# Side-chain swaps in a minibinder against a UPF0313 domain-containing protein

A tyrosine, set in a strand between a pair of leucines and a glycine, is the landmark of this site on the target, a bacterial UPF0313 domain-containing protein. The binder is a minibinder of 63 residues. All structures and binding outcomes here are computed, not measured.

Target sequence: MFLPTTPEEFKKLGWDRADVLLVSGDSYIDSPFIGTAVIGRALTQAGFRVGIIAQPDVTSSADIGRLGEPRLFWGVTGGSIDSMVANYTASRKKRHSDDYTPGGVNDRRPDRAVIVYANLIRRYFKDTAPIVLGGIEASLRRVTHYDYWSDRLRRPILFDAKANYLLYGCLLYTSDGADERVGGSFGRCVLCS

Starting binder sequence: DAYDEIKGMSEHDLTHHVLRIIARGLADLARARGIGENEPDIMYVNVLPEKTGEATTHRITIN

Folding the sequences together gives this model.
């Protein structure tokens, strides 16, 4: 079941406002393997109104603001992979493709998407609902951490994003010894959300 | 309307209620991906304190 992503879909549903808006660096695909789809389904099954804003244009308020503000909270994620990993190789060269963007071209996901999206929300909506961070990008940065891309220590992402909550779970990837992909546990833990 | 059922809750109770729903969805996602099938369903939430400092961490058991 597809969640609404446009004002026209809100009107068809009879919604003035959603309870939750989920903002993601991935395009929206209704799949049990895609975090925003699964979280949106869980919230919808609990009876909440959920809207999706995938890969919003970060240069204006028109895209992030197209569904208004949620009554309960904003959910913000960089997507299924860390935005810096999606955008750059290990040698720090810009990647030209992005499997989570329509057409496969890497032209939608901003660098440091979690911070960018949280700042975008706060820039355009004063005194808005709380912001809940999730996904691999936020989870990897939940505490003081070494940032490979800037070669320095950075404070927990909640402070840089000025967000309210960070939801994460490590149990989902830390015990996968039965999965033959043992060497990839770093990415697996953070792909969960 | 689920919103009407919860709008009288404190912000703290409301936040925990909704975050448990999200945490359940995340556990279901991991199970769909074949990960952590025998692990307890536990999620964590870091909360940004009003004053400066490290975020506090709260454990959510989904069961």

Each design makes one swap in the working design, the best binder so far, and is compared with it.

Design 1. Ala55Leu changes a loop alanine in the starting binder, which cannot be placed on the target reliably enough to assign contacts. What outcome for binding would you anticipate? Result: A predicted improvement, and Leu55 enters the working design. The leucine rests against target Pro156 and Phe159, probably giving the loop a hydrophobic foothold that alanine is too short to provide.

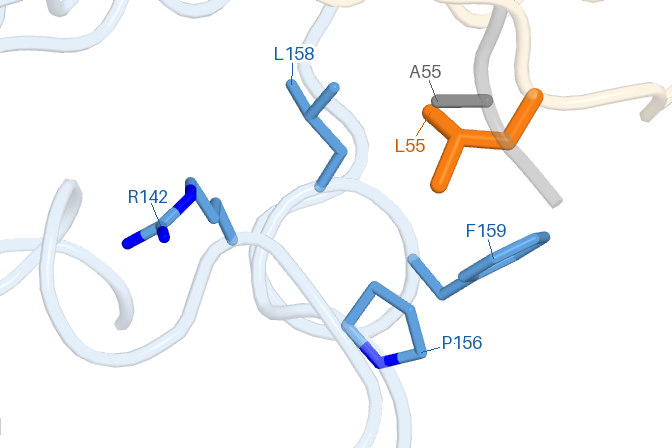
Ala55Leu beside target Arg142, Pro156, Leu158 and Phe159, with the old side chain gray, the new one orange and target residues blue. Dashes in these pictures mark polar contacts in a single prediction; the text counts only contacts that most of the models share.

Design 2. Val45, in the binder's strand, lies against target Tyr165. Does Val45Trp help or hurt? Result: Neither, by prediction, so valine stays. Tryptophan keeps Tyr165 and reaches target Leu167, while contacts elsewhere are both gained and lost. There seems to be room for a large ring, but no net reward.

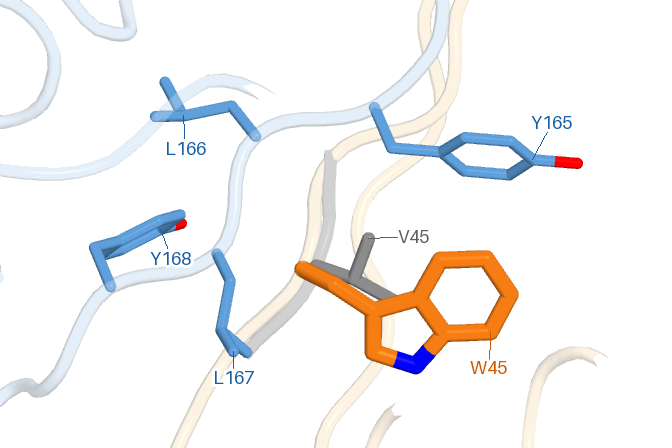
Val45Trp with target Tyr165, Leu166, Leu167 and Tyr168.

Design 3. Ala2, in the binder's first helix, sits against target Gly47 and Phe48. In which direction does Ala2Glu push binding? Result: Nowhere; predicted binding stays about level, and alanine remains. The glutamate only grazes Gly47, and the binder shifts, bringing its His17 to target Phe48 and its Ile21 to target Ala42. These gains may offset the lost packing.

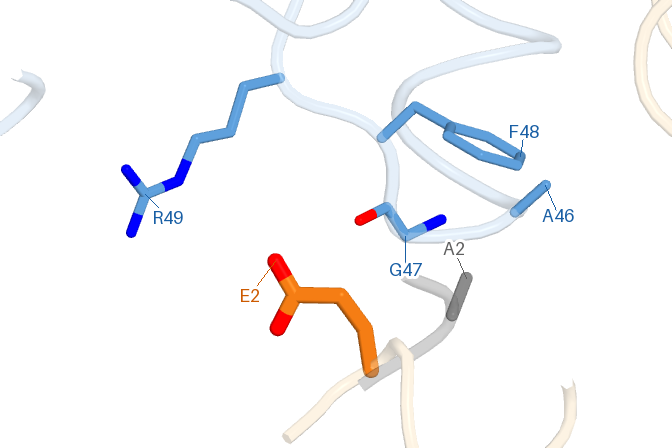
Ala2Glu with target Ala46, Gly47, Phe48 and Arg49.

Design 4. Met43, in the binder's strand, contacts target Tyr168 and Gly169. If Met43Phe were the only difference from the working design, would binding remain the same? Result: No, it is predicted to increase, and Phe43 is carried forward. The ring keeps both contacts and adds target Val190. Glycine leaves the backbone exposed, and a flat, rigid ring plausibly covers that surface better than flexible methionine.

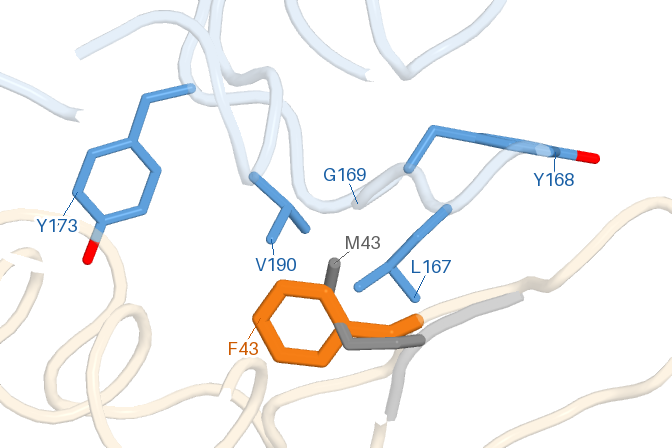
Met43Phe with target Leu167, Tyr168, Gly169, Tyr173 and Val190.

Design 5. The binder's loop residue Leu48 touches target Leu158 and Phe159 and shares a backbone hydrogen bond with target Asn164. Does the Leu48Thr variant lose affinity? Result: No, predicted affinity is roughly preserved, and the working design keeps leucine. Threonine retains Phe159 and the backbone bond, gives up Leu158, and hydrogen-bonds to the backbone of target Ala163. That bond and new packing nearby may balance the losses, which include the salt bridge from binder Glu50 to target Arg122.

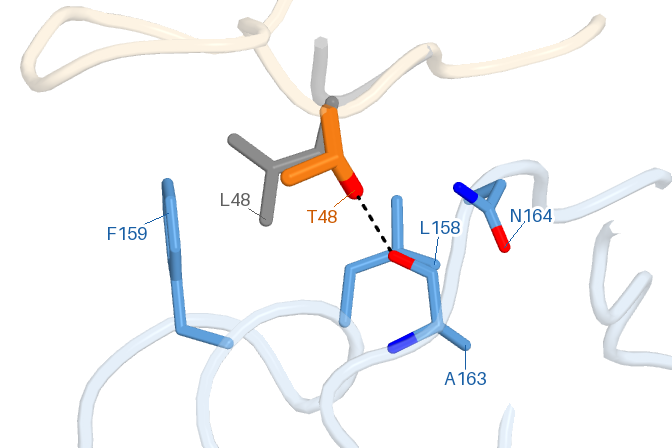
Leu48Thr with target Leu158, Phe159, Ala163 and Asn164.

Design 6. Binder Leu55 reaches from its loop to target Pro156 and Phe159. If you tried Leu55Phe, what would you expect? Result: Essentially no change in computed binding, so leucine stays. Phenylalanine holds both partners and adds target Leu158. Leucine apparently supplies as much hydrophobic surface as this patch rewards.

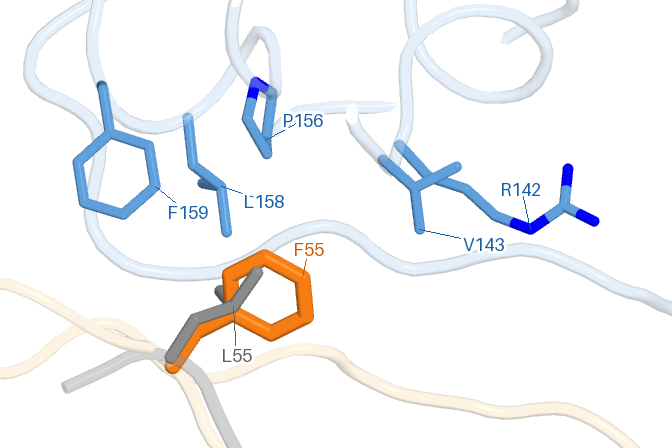
Leu55Phe with target Arg142, Val143, Pro156, Leu158 and Phe159.

Design 7. Glu11, in the binder's second helix, just brushes target Tyr165. Does Glu11Met help or hurt? Result: Neither, in the prediction, and glutamate is retained. Methionine finds no lasting partner on the target, which suggests that a hydrophobic side chain has little to bury at this edge.

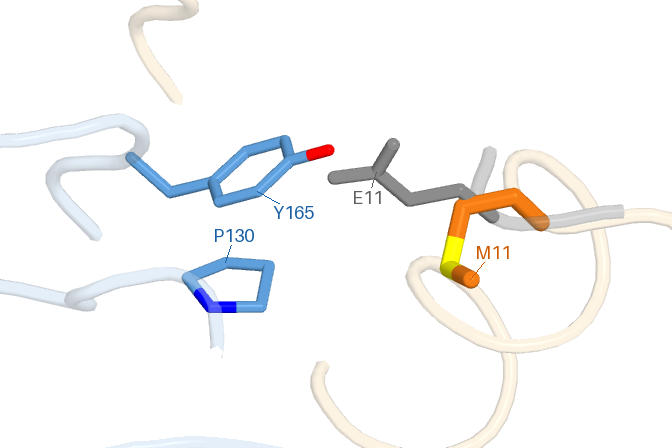
Glu11Met with target Pro130 and Tyr165.

Design 8. Ile35, in a binder loop, leans on target Arg188. In which direction does Ile35Tyr move binding? Result: Modelled binding hardly moves, and isoleucine stays. Tyrosine meets target Cys189 instead, apparently trading one peripheral contact for another of similar worth.

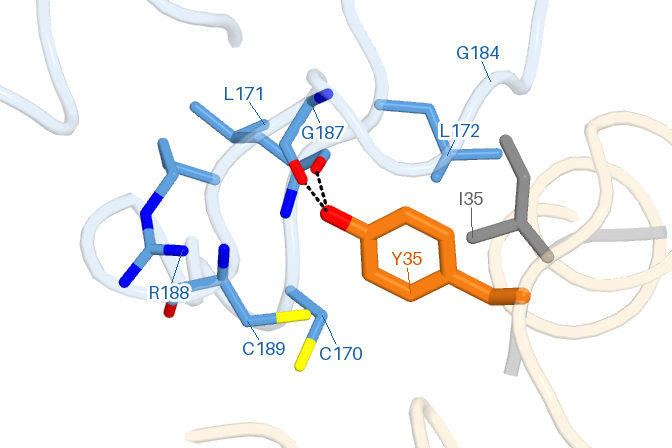
Ile35Tyr with target residues including Cys170, Leu171, Arg188 and Cys189.

Design 9. Ile21, in the binder's second helix, covers target Ala42, Leu43, Ala46 and Phe48. With Ile21Leu as the only difference, would binding remain the same? Result: Yes, it is predicted to remain about the same, so the swap is set aside. Leucine loses Ala42 but keeps the others. This hydrophobic surface seems indifferent to where the side chain branches.

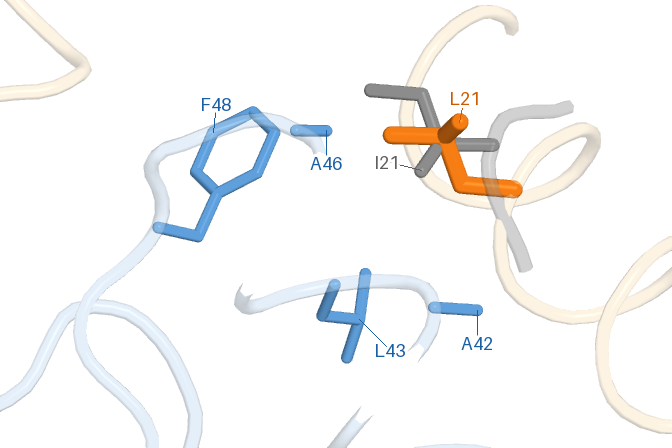
Ile21Leu with target Ala42, Leu43, Ala46 and Phe48.

Design 10. The binder's strand residue Phe43 lies over target Tyr168, Gly169 and Val190. Does the Phe43His variant lose affinity? Result: Yes, predicted affinity is lost, and phenylalanine stays. Histidine keeps only Tyr168 and takes over the backbone hydrogen bond that binder Tyr44 made to it, while binder Asp41 gains one with target Cys170. The strand pairing appears to slip, perhaps because a smaller, more polar ring anchors it less well.

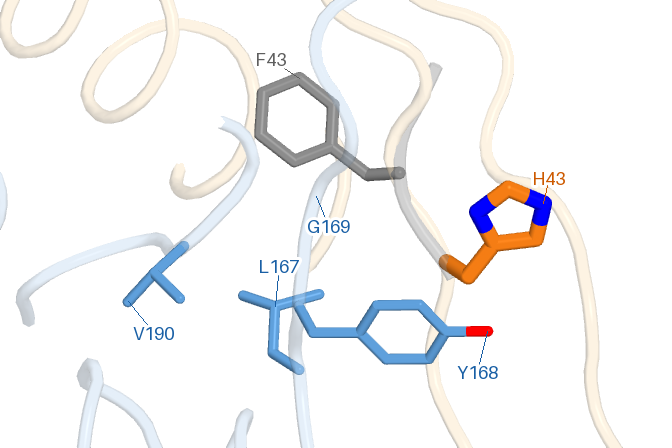
Phe43His with target Leu167, Tyr168, Gly169 and Val190.

Design 11. Tyr44, in the binder's strand, meets target Tyr168 through packing and a backbone hydrogen bond. What would you anticipate from Tyr44Met? Result: Essentially no predicted change, and tyrosine remains. Methionine makes both interactions, although binder Phe43 loses touch with Tyr168. A backbone bond needs no aromatic ring, which may explain the tolerance.

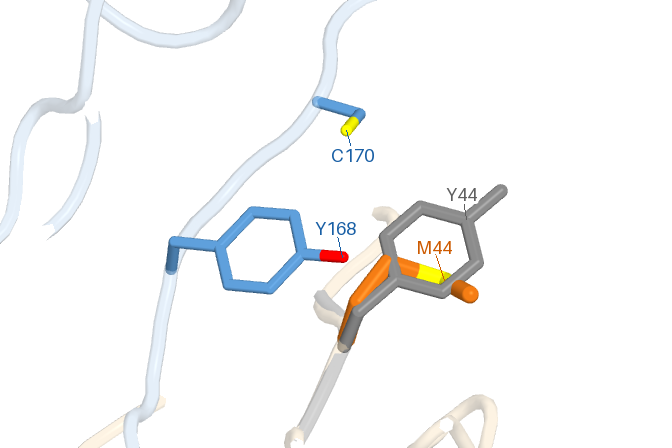
Tyr44Met with target Tyr168 and Cys170.

Design 12. Leu55 sets the binder's loop against target Pro156 and Phe159. Does Leu55Gly help or hurt? Result: It hurts predicted binding, so leucine is kept. Glycine makes no stable contact, and the salt bridge from binder Glu50 to target Arg122 is among the other losses. With alanine and glycine both behind leucine, and phenylalanine level with it, the likely need is a sizeable hydrophobic side chain.

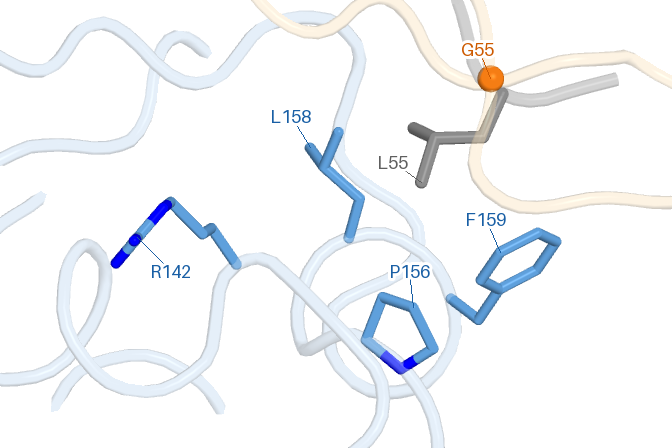
Leu55Gly with target Arg142, Pro156, Leu158 and Phe159.

Design 13. Asp41, in the binder's strand, has no consistent contact with the target. In which direction does Asp41His push binding? Result: Upward, by a large predicted margin, and His41 joins the working design. Histidine only skims target Leu171. Binder Glu11 gains contact with target Pro130, while some hydrophobic contacts elsewhere disappear. These changes do not explain so large a gain, though removing a negative charge beside the paired strands might contribute.

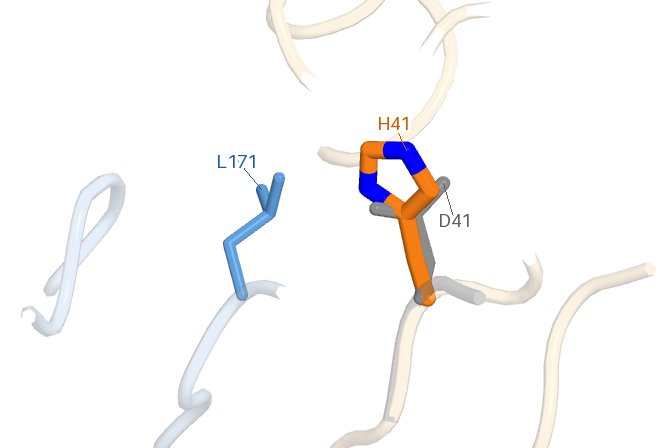
Asp41His with target Leu171.

Design 14. Asn46, in the binder's strand, pairs its backbone with target Leu166 and both touches and hydrogen-bonds to target Tyr168. If Asn46Glu were the only difference, would binding remain the same? Result: No, it is predicted to decrease, and asparagine stays. Glutamate preserves these interactions and adds packing against Leu166, so the local contacts do not account for the decline. Its length or charge may fit poorly. Farther away, binder Asp1 loses its salt bridge to target Arg71.

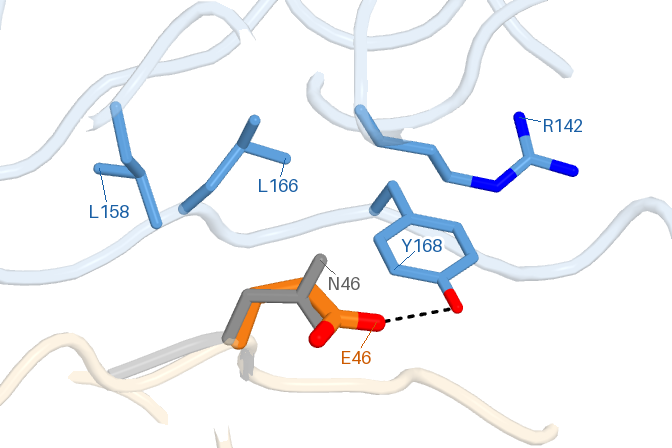
Asn46Glu with target Arg142, Leu158, Leu166 and Tyr168.

Design 15. Asn46Leu replaces the same binder asparagine, with its hydrogen bonds to target Leu166 and Tyr168. Does this variant lose affinity? Result: Yes, computed affinity falls, and asparagine again stays. Leucine keeps the backbone bond and lies against target Arg142 and Tyr168, but cannot hydrogen-bond through its side chain. Binder Asp1 again loses its salt bridge. Since glutamate keeps a bond to Tyr168 and also falls short, the preference may be for asparagine's combination of small size, polarity and neutrality.

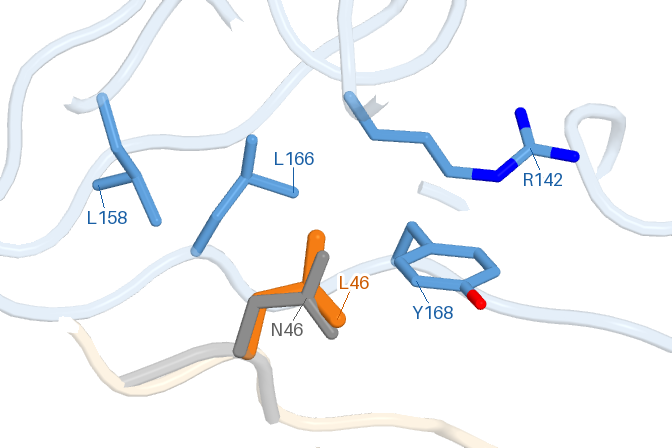
Asn46Leu with target Arg142, Leu158, Leu166 and Tyr168.

Design 16. His16, in the binder's second helix, makes glancing contact with target Tyr165. If you tried His16Met, what outcome would you anticipate? Result: Essentially no change in predicted binding, so histidine remains. Methionine settles against Tyr165, and binder His12 gains a hydrogen bond to that tyrosine as binder Glu11 loses one. The contacts seem to be rearranged without net benefit.

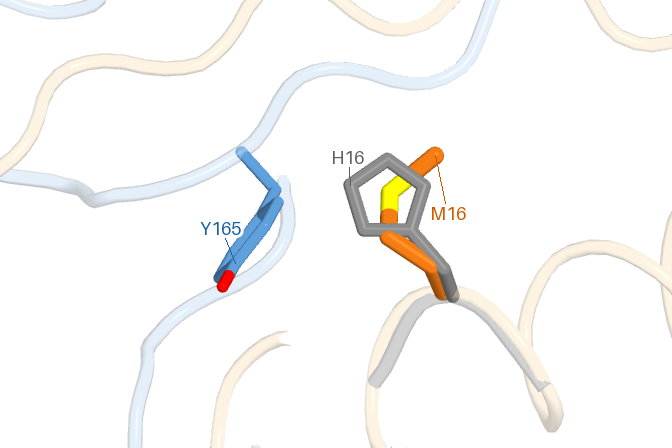
His16Met with target Tyr165.

Design 17. Ile6, in the binder's first helix, touches target Phe48. Does Ile6Leu help or hurt? Result: Neither, as modelled, and isoleucine is kept. Leucine meets the same ring, so these equally sized hydrophobic side chains probably do the same job.

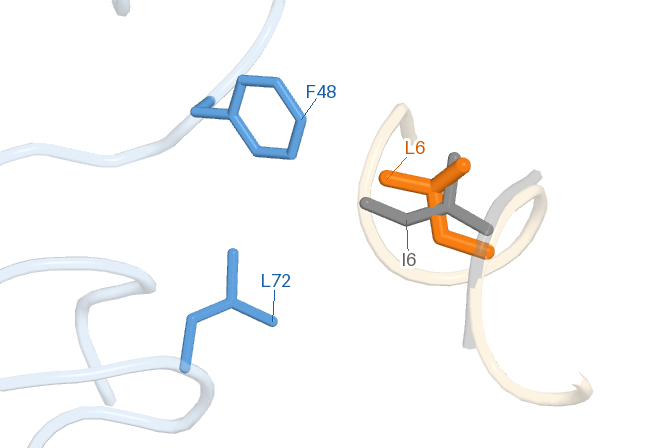
Ile6Leu with target Phe48 and Leu72.

Design 18. Ile22, in the binder's second helix, nestles among target Ile39, Leu43, Phe73 and Leu167. Which way does Ile22Lys push binding? Result: Steeply downward in the prediction, and isoleucine stays. Lysine still reaches Ile39 and Leu167 but loses Leu43 and Phe73. The likely cost is twofold: a slender chain fills the hydrophobic pocket poorly, and its charge is unfavorable in nonpolar surroundings.

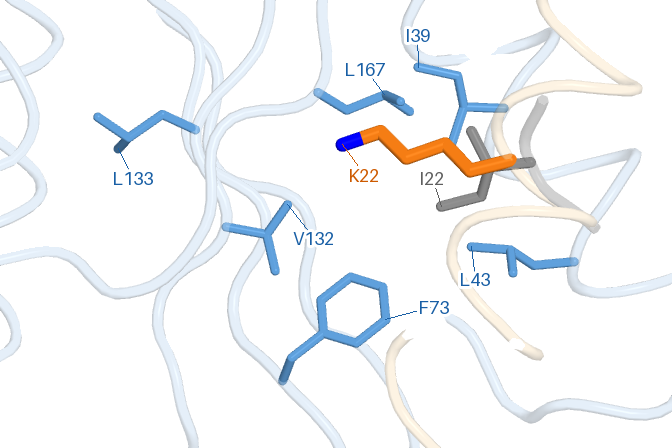
Ile22Lys with target Ile39, Leu43, Phe73, Val132, Leu133 and Leu167.

The best binder overall is design 13, which carries Asp41His/Met43Phe/Ala55Leu. It is predicted to bind far better than the starting binder, and its interface is modelled with confidence.

Final binder sequence: DAYDEIKGMSEHDLTHHVLRIIARGLADLARARGIGENEPHIFYVNVLPEKTGELTTHRITIN

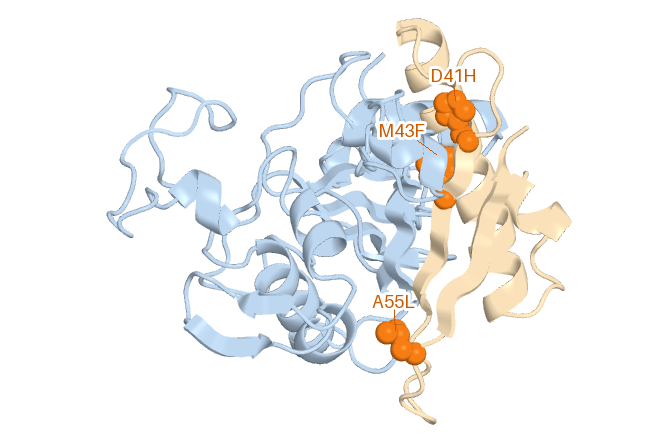
The whole final complex, with the target pale blue, the binder pale orange and the Asp41His/Met43Phe/Ala55Leu side chains as orange spheres.

For this target, the predictions favor a binder that pairs a strand with the target's own and lays a helix across the neighboring hydrophobic surface. Binder residues 42, 44, 46 and 48 form backbone hydrogen bonds with target Cys170, Tyr168, Leu166 and Asn164, respectively. Along that stretch, the preferred side chains are phenylalanine at 43, over target Gly169, and the short, neutral asparagine at 46, beside target Tyr168. Histidine is strongly favored over aspartate at binder position 41, for reasons the contacts leave open.

Away from the strand, the predictions favor hydrophobic isoleucine at binder position 22, among target Ile39, Leu43, Phe73 and Leu167, and leucine or phenylalanine at binder position 55, near target Pro156. Isoleucine and leucine serve about equally at binder positions 6 and 21, against target Phe48. The swaps tried at binder positions 2, 11, 16, 35, 44, 45 and 48 make little computed difference, even when they add contacts.

Above all, the predictions argue against putting a charged lysine at binder position 22. They also disfavor shrinking 55 to alanine or glycine, placing histidine at 43, and replacing Asn46 with glutamate or leucine.